The starting design is a 69-residue minibinder modelled against a GatB/YqeY domain-containing protein from Bacillaceae.

Target sequence: MKTIKDDMITAMKLRDKVKVVALRMLLATFEKERIALKVPELNEDQIITCINREIKAIDQEIEGLVNAGRSTLDQEYQKTVLQAYLPKQLTQEEVVALITEVVGRTSNMGMAMKELTPQLKGKADMKKVSQLVKEAFSK

Starting binder sequence: GPSNPPGRTPAEFARLLDRLAERLARFMKRERLSPEKQEILLRIARGLLSDPEYRVFLRVFRRHARALQ

A model of the two together, with the target as the first chain:
Amino acid sequence: MKTIKDDMITAMKLRDKVKVVALRMLLATFEKERIALKVPELNEDQIITCINREIKAIDQEIEGLVNAGRSTLDQEYQKTVLQAYLPKQLTQEEVVALITEVVGRTSNMGMAMKELTPQLKGKADMKKVSQLVKEAFSK
Amino acid sequence: GPSNPPGRTPAEFARLLDRLAERLARFMKRERLSPEKQEILLRIARGLLSDPEYRVFLRVFRRHARALQ
């Protein structure tokens, strides 16, 4: 949050209006979420969730603009700006390899998720991962 | 959503699927996984890859698995 505020101030000084709008909206989303959750600060997981929510909203905007035959350049730039605050994402191949190998050498869902969560949190869709691991061990 | 994964050409992607398939085949042999466990891991791969990707992956996986016999 503090780094994002500093980046927004820098974008204002550079007159990067598109970036300023994206960062201002993200900070507003953080504040709304903090108040809704009744916490003094958002933790890393909550911050990542907010960033992904904003990216999803931008993706929906892009889809609408494409369907209308209109430019998406500002929205694609804003997406890139927000993605810079996410942890480095794993490729699909890296995710497949990690999940299959952990499941292959563990005997239950609890052990598998204990090992996978620190490596995948913020880097992969944890709801889908959890579902696949659950299915793997419930037969 | 929009799927433009950075840094991937069709040839690079095919190479990554081949390396993934070989890696998994070698892993299954090293760990001496039962046929049931092997099928579970392949089902996980199917859930994480698109249908065209999984078809390519599975074909090359079977090739690597046969070569390791």
């Amino acid at each position: 949050m503090k780094t994002i505020k500093d980046d927004m101030i820098t974008a204002m000084k550079l007159r990067d209006k598109v970036k300023v709008v994206a960062l201002r909206m993200l900070l507003a989303t953080f504040e709304k979420e903090r108040i809704a959750l009744k916490v003094p600060e958002l933790n890393e997981d909550q911050i990542i969730t907010c960033i992904n929510r904003e990216i999803k909203a931008i993706d929906q905007e892009i889809e609408g603009l494409v369907n209308a035959g209109r430019s998406t350049l500002d929205q694609e730039y804003q997406k890139t700006v927000l993605q810079a605050y996410l942890p480095k994402q794993l490729t699909q191949e890296e995710v497949v390899a990690l999940i299959t190998e952990v499941v292959g050498r563990t005997s239950n869902m609890g052990m598998a998720m204990k090992e996978l969560t620190p490596q995948l949190k913020g880097k992969a869709d944890m709801k889908k991962v959890s579902q696949l691991v659950k299915e793997a061990f419930s037969k | 959503g929009p799927s433009n994964p950075p840094g991937r050409t069709p040839a690079e992607f095919a190479r990554l699927l081949d390396r993934l398939a070989e890696r998994l085949a070698r892993f299954m042999k090293r760990e001496r996984l039962s046929p049931e466990k092997q099928e579970i891991l392949l089902r996980i791969a199917r859930g994480l890859l698109s249908d065209p990707e999984y078809r390519v992956f599975l074909r090359v996986f079977r090739r690597h698995a046969r070569a390791l016999q």

All structures and changes in binding described here are computational predictions, not experimental observations.

The binder lays two of its three helices against the target helix that includes Q92 through R105. From binder helix 1, L16, L20 and F27 cover a strip running from target E93 to G104, and R23 forms a salt bridge with target E101. Binder R8, in the preceding loop, pairs with target E93.

From binder helix 2, K37 hydrogen-bonds to the target backbone at V103 and T106. Binder I40, L41, I44 and L48 form a nonpolar ridge along the same target helix, extending onto a second one that bears K128, L132 and A136. Each mutant is made from, and compared with, the best design so far, called the incumbent.

## Mutant 1: L48V

Binder L48, at the end of helix 2, rests against target V96, K128 and L132 and makes a backbone hydrogen bond to Q92. Shortening it to valine is computed to be favorable, and this mutant becomes the incumbent.

V48 keeps the hydrogen bond and packs against target Q92 and V96, giving up K128 and L132. Binder L24 also gains a contact with target T100. The smaller side chain may let the binder settle differently along the main target helix, at least in this sequence background.

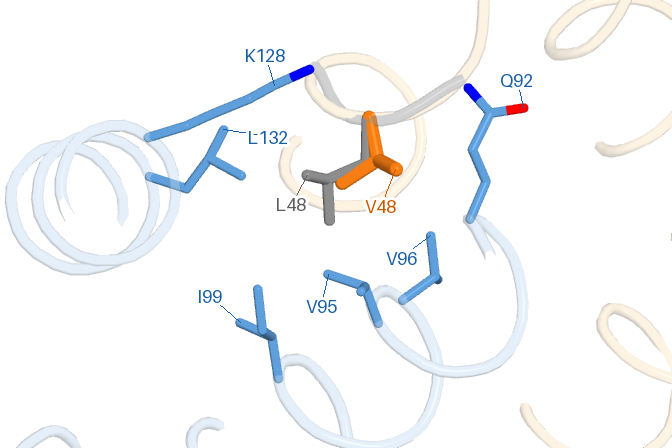
L48V, with the old side chain in gray, the new one in orange, and target residues including Q92, V96, K128 and L132 in blue. Each close-up shows one of several predicted models, with close polar atoms joined by dashes; the description keeps to bonds found in a majority of the models.

## Mutant 2: A45K and L49I

In the incumbent, binder A45 in helix 2 only grazes target V96, and L49 in the following loop grazes target Q92. Together, the substitutions are predicted to be very harmful, so neither is kept.

The mutant cannot be placed reliably on the target. A long, charged lysine may fit poorly beside nonpolar V96, or the β-branched isoleucine may strain the loop, but the two effects cannot be separated.

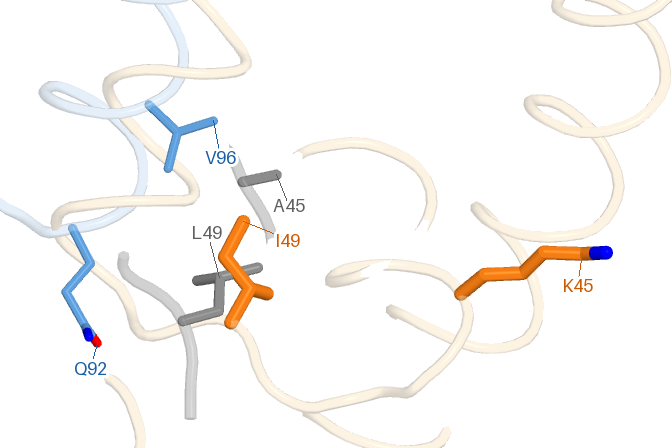
A45K and L49I, overlaid on the earlier design's pose, with target Q92 and V96.

## Mutant 3: V60A

Binder V60 lies in helix 3 and has no lasting contact with the target. Alanine here is predicted to be helpful, and it joins L48V in the incumbent.

A60 makes no steady contact either, so the interface does not explain the gain. Alanine suits a helix better than valine does, which could benefit the binder's own fold.

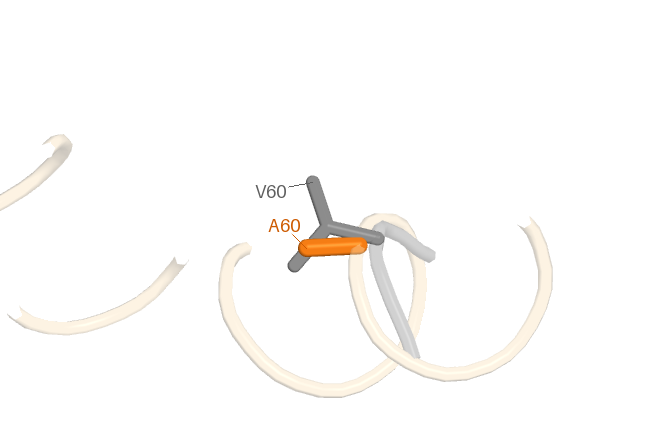
V60A, with no target residue near enough to be drawn.

## Mutant 4: L24M and L41V

Binder L24 in helix 1 touches target T100, while L41 in helix 2 spans target T100, V103 and G104. The double substitution is computed to be strongly unfavorable, and the incumbent stands.

M24 still meets T100, but V41 retains only T100 of its former partners. Binder L20 loses target A97, and new contacts from binder F27 to target T100 and binder R43 to target A136 do not compensate. Valine's shorter reach is a plausible cause, although the methionine may contribute.

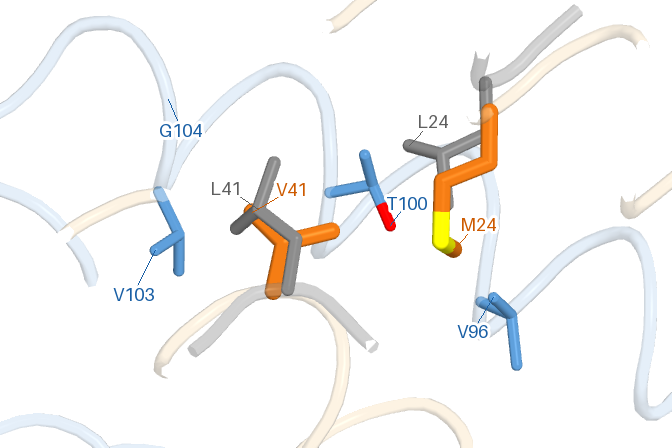
L41V and L24M beside target V96, T100, V103 and G104.

## Mutant 5: F27Y

The ring of binder F27, in helix 1, lies across target E101, G104 and R105. Adding a hydroxyl to make tyrosine is predicted to be very harmful, and phenylalanine stays.

Y27 hydrogen-bonds to the backbone of target E101 and still covers E101 and G104, but it leaves R105. Accommodating the hydroxyl may shift the ring, at a cost the new bond does not repay.

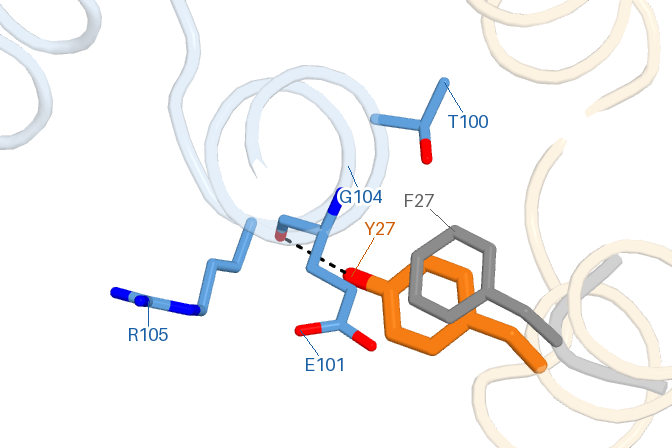
F27Y with target T100, E101, G104 and R105.

## Mutant 6: L41Q

This substitution puts a polar amide in place of the binder leucine that covers target T100, V103 and G104. The result is computed to be highly unfavorable and is not carried forward.

No dependable bound arrangement emerges. Glutamine would probably have to shed water without finding good hydrogen-bond partners on this patch. Because the substitution is made alone, it points directly to the importance of position 41.

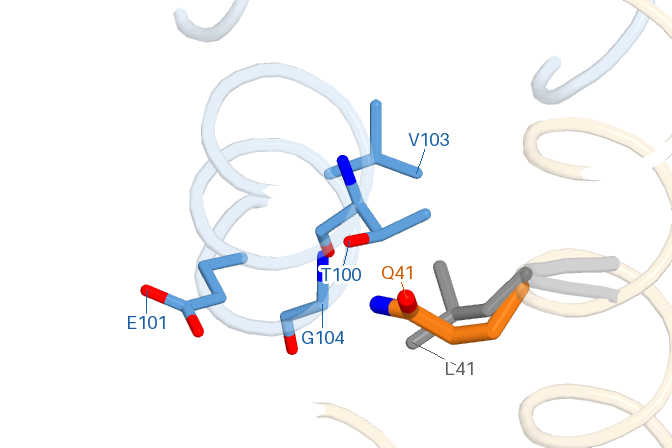
L41Q, superimposed on the earlier design's pose, with target T100, E101, V103 and G104.

## Mutant 7: F61H

Binder F61, in helix 3, makes no persistent contact with the target. Histidine is predicted to be harmless but brings no clear gain, so the incumbent is unchanged.

H61 also stays off the interface, which probably explains why a smaller, more polar ring is tolerated.

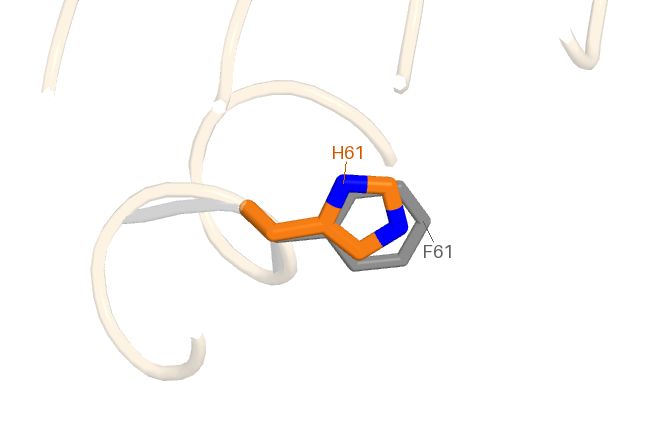
F61H, with no target residue within drawing distance.

## Mutant 8: G47I and L49I

Binder G47 in helix 2 makes a backbone hydrogen bond to target K128, and loop residue L49 now leans on target V96. Placing isoleucine at both positions is computed to be strongly unfavorable, and the pair is dropped.

The binder's placement becomes too uncertain to assign contacts. A bulky side chain in place of glycine could prevent close approach to the target. However, L49I is shared with mutant 2 and could be responsible in both.

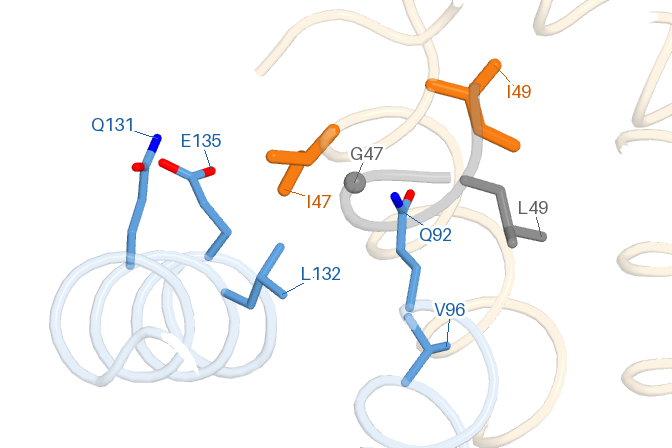
G47I and L49I with target Q92, V96, Q131, L132 and E135.

## Mutant 9: K37M

Binder K37 reaches from helix 2 to the end of the main target helix, touching G104 and hydrogen-bonding to the backbone of V103 and T106. Methionine in its place is predicted to be severely harmful, and the lysine is retained.

The modelled complex has no well-defined geometry. Methionine is similar in length but lacks the charged amino group. This suggests that lysine anchors the binder by donating hydrogen bonds to carbonyls exposed at the helix's C-terminal end.

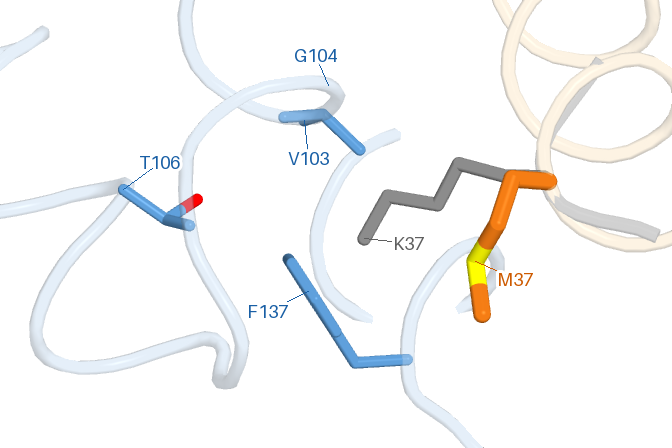
K37M, laid over the earlier design's pose, with target V103, G104, T106 and F137.

## Mutant 10: I40V and L49M

Binder I40 in helix 2 contacts target A136, and L49 in the loop contacts target V96. Although both substitutions preserve nonpolar character, the combination is computed to be very unfavorable and is set aside.

There is no trustworthy pose from which to read new contacts. Valine may fall short of A136, or flexible methionine may sit less securely on V96. Neither is tested alone.

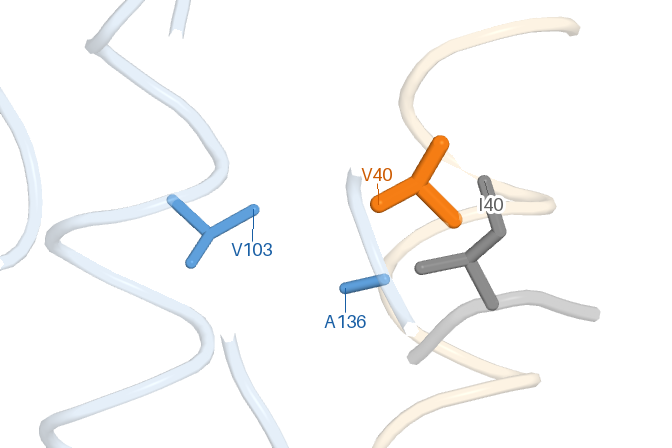
I40V near target V103 and A136.

## Mutant 11: R23Y

In helix 1, binder R23 lies along target A97 and forms a salt bridge with E101. Exchanging it for tyrosine is predicted to be harmful by a wide margin, so arginine remains.

Y23 hydrogen-bonds to target E101 but no longer rests on A97. A neutral, rigid ring appears to be a poor substitute for a flexible side chain that supplies both packing and a complementary charge.

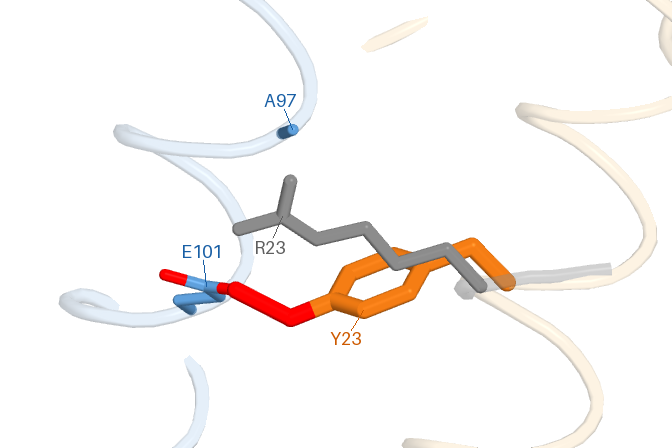
R23Y with target A97 and E101.

## Mutant 12: R8Y and L33F

Both positions are in binder loops, where R8 pairs with target E93 and L33 touches target G104. This mutant is computed to be far less favorable than the incumbent and is discarded.

Y8 has no steady target contact, while F33 stays on G104 and binder P5 picks up target T91. Binder K37 trades its hydrogen bonds to the backbone of target V103 and T106 for one to G104. The lost salt bridge, the displaced lysine, or both could account for the decline.

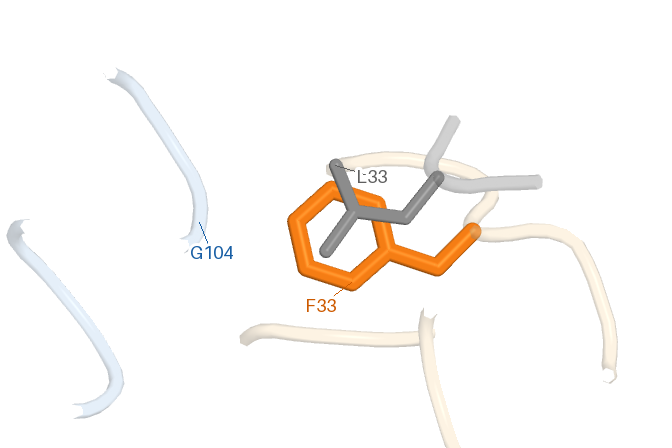
L33F beside target G104.

## Mutant 13: L16A and V48L

Binder L16 in helix 1 now only brushes target E93. V48, which reverts here to the starting leucine, packs against target Q92 and V96. The pair is predicted to be helpful and gives a new incumbent, which retains V60A.

A16 sits against E93. L48 keeps the backbone hydrogen bond to Q92 and contacts target V96, I99 and L132. Binder K37 adds packing on target V103, while binder L24 leaves T100. Since valine was preferred at 48 earlier, the best size there may depend on the rest of the binder, or L16A may outweigh a cost of the reversion.

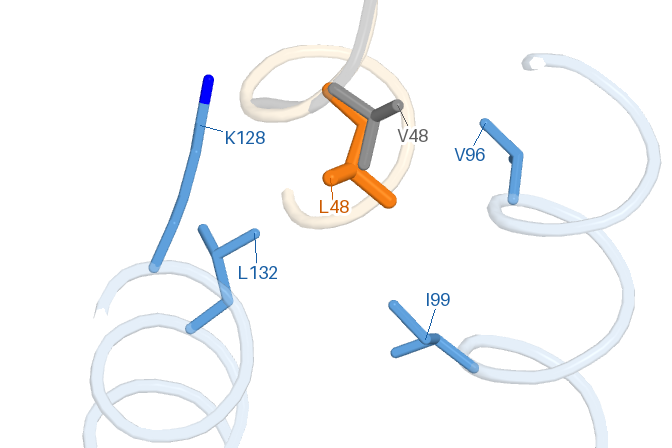
V48L, with the old binder laid onto the new pose, among target V96, I99, K128 and L132.

## Mutant 14: S3P and F13R

Binder S3, in the N-terminal loop, has no stable target contact, and F13 in helix 1 just skims target E93. The two substitutions are computed to be roughly neutral and are not adopted.

P3 and R13 engage the target as little as their predecessors. Binder L17 gains a contact with target E93, but binder E53 comes near that same negative charge, and L48 loses target I99. These shifts may offset one another.

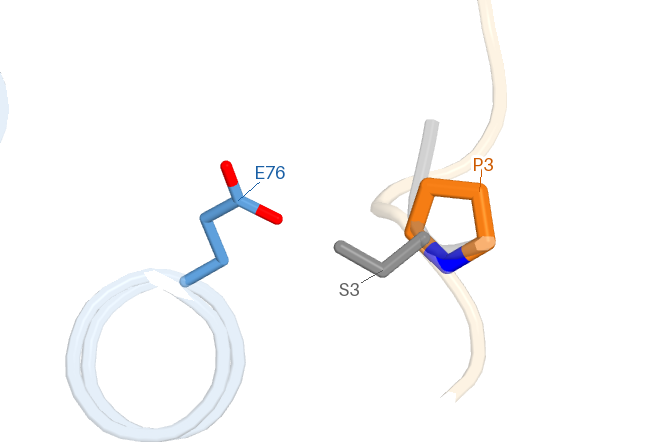
S3P, with the old binder laid onto the new pose and target E76 drawn.

## Mutant 15: F13Q

Here binder F13, with its glancing contact to target E93, is changed alone. Glutamine is predicted to be harmless, with no real advantage, and the incumbent keeps phenylalanine.

Q13 lightly touches target Q92, and binder F27 loses its contact with target R105. Position 13 seems peripheral enough to accept quite different side chains. The result also suggests that losing R105 is not by itself enough to explain F27Y.

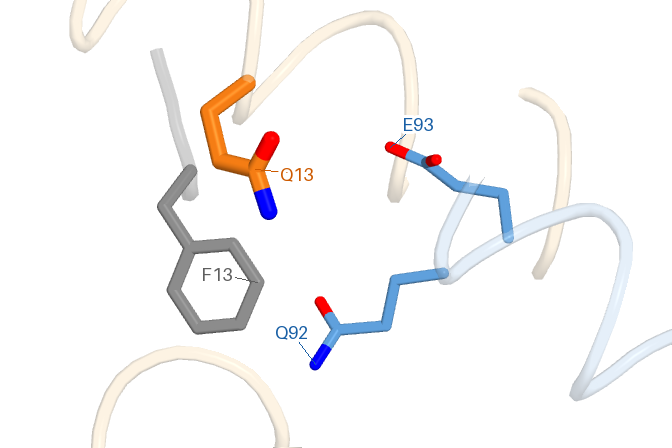
F13Q with target Q92 and E93.

## Mutant 16: F27V

Valine replaces the binder ring that spans target E101, G104 and R105. The substitution is computed to be unfavorable, and the incumbent holds.

V27 reaches only E101. Binder L24 regains target T100, and binder L48 gains target V95 while losing I99. Taken with F27Y, this suggests that the site prefers a broad, nonpolar ring, which can lie close to the helix where G104 has no side chain.

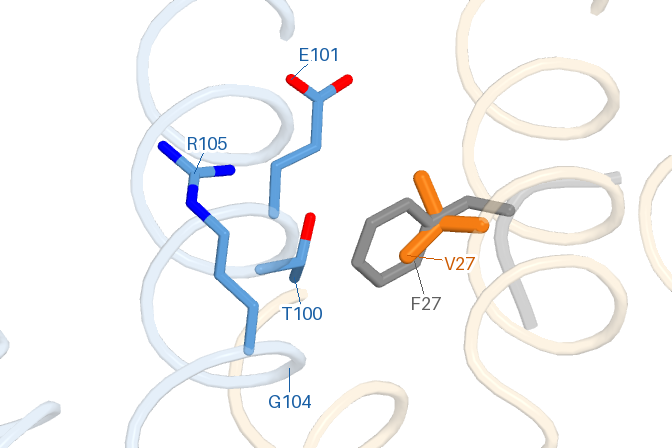
F27V with target T100, E101, G104 and R105.

## The resulting design and the target's preferences

The best design overall is mutant 13, which differs from the start by L16A and V60A. Its predicted binding is far more favorable than that of the starting design, and its interface is modelled with confidence.

Final binder sequence: GPSNPPGRTPAEFARALDRLAERLARFMKRERLSPEKQEILLRIARGLLSDPEYRVFLRAFRRHARALQ

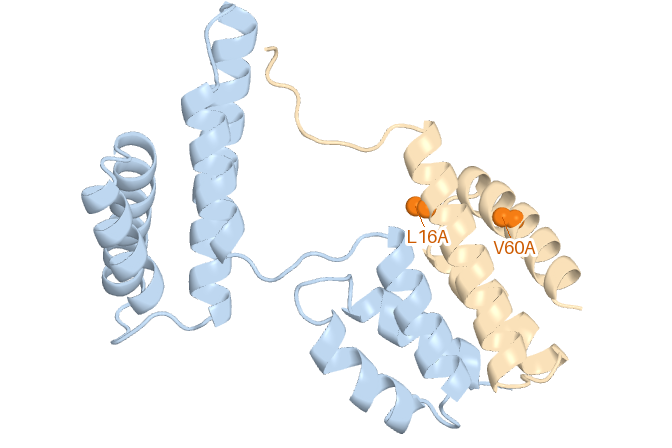
The whole final complex, with the target in pale blue, the binder in pale orange, and the side chains changed by L16A and V60A as orange spheres.

The predictions favor a nonpolar face along target V96, I99, T100, V103 and G104, supplied by binder L20, F27, L41, I44 and L48. Single substitutions support phenylalanine at 27 over tyrosine or valine, and leucine at 41 over polar glutamine. Position 48 accepts leucine or valine, while the roles of L20 and I44 are inferred from contacts alone.

Around this face, the predictions favor positively charged binder side chains: K37 for the backbone at the end of the target helix, R23 for target E101 and, less certainly, R8 for target E93. Neutral replacements are best avoided there. Binder L24, L33, I40, A45, G47 and L49 are also safest left alone, though the evidence comes only from double mutants. The room for variation lies at the margins and away from the interface, where binder positions 13 and 61 tolerate polar residues and the best predicted design carries alanine at 16 and 60.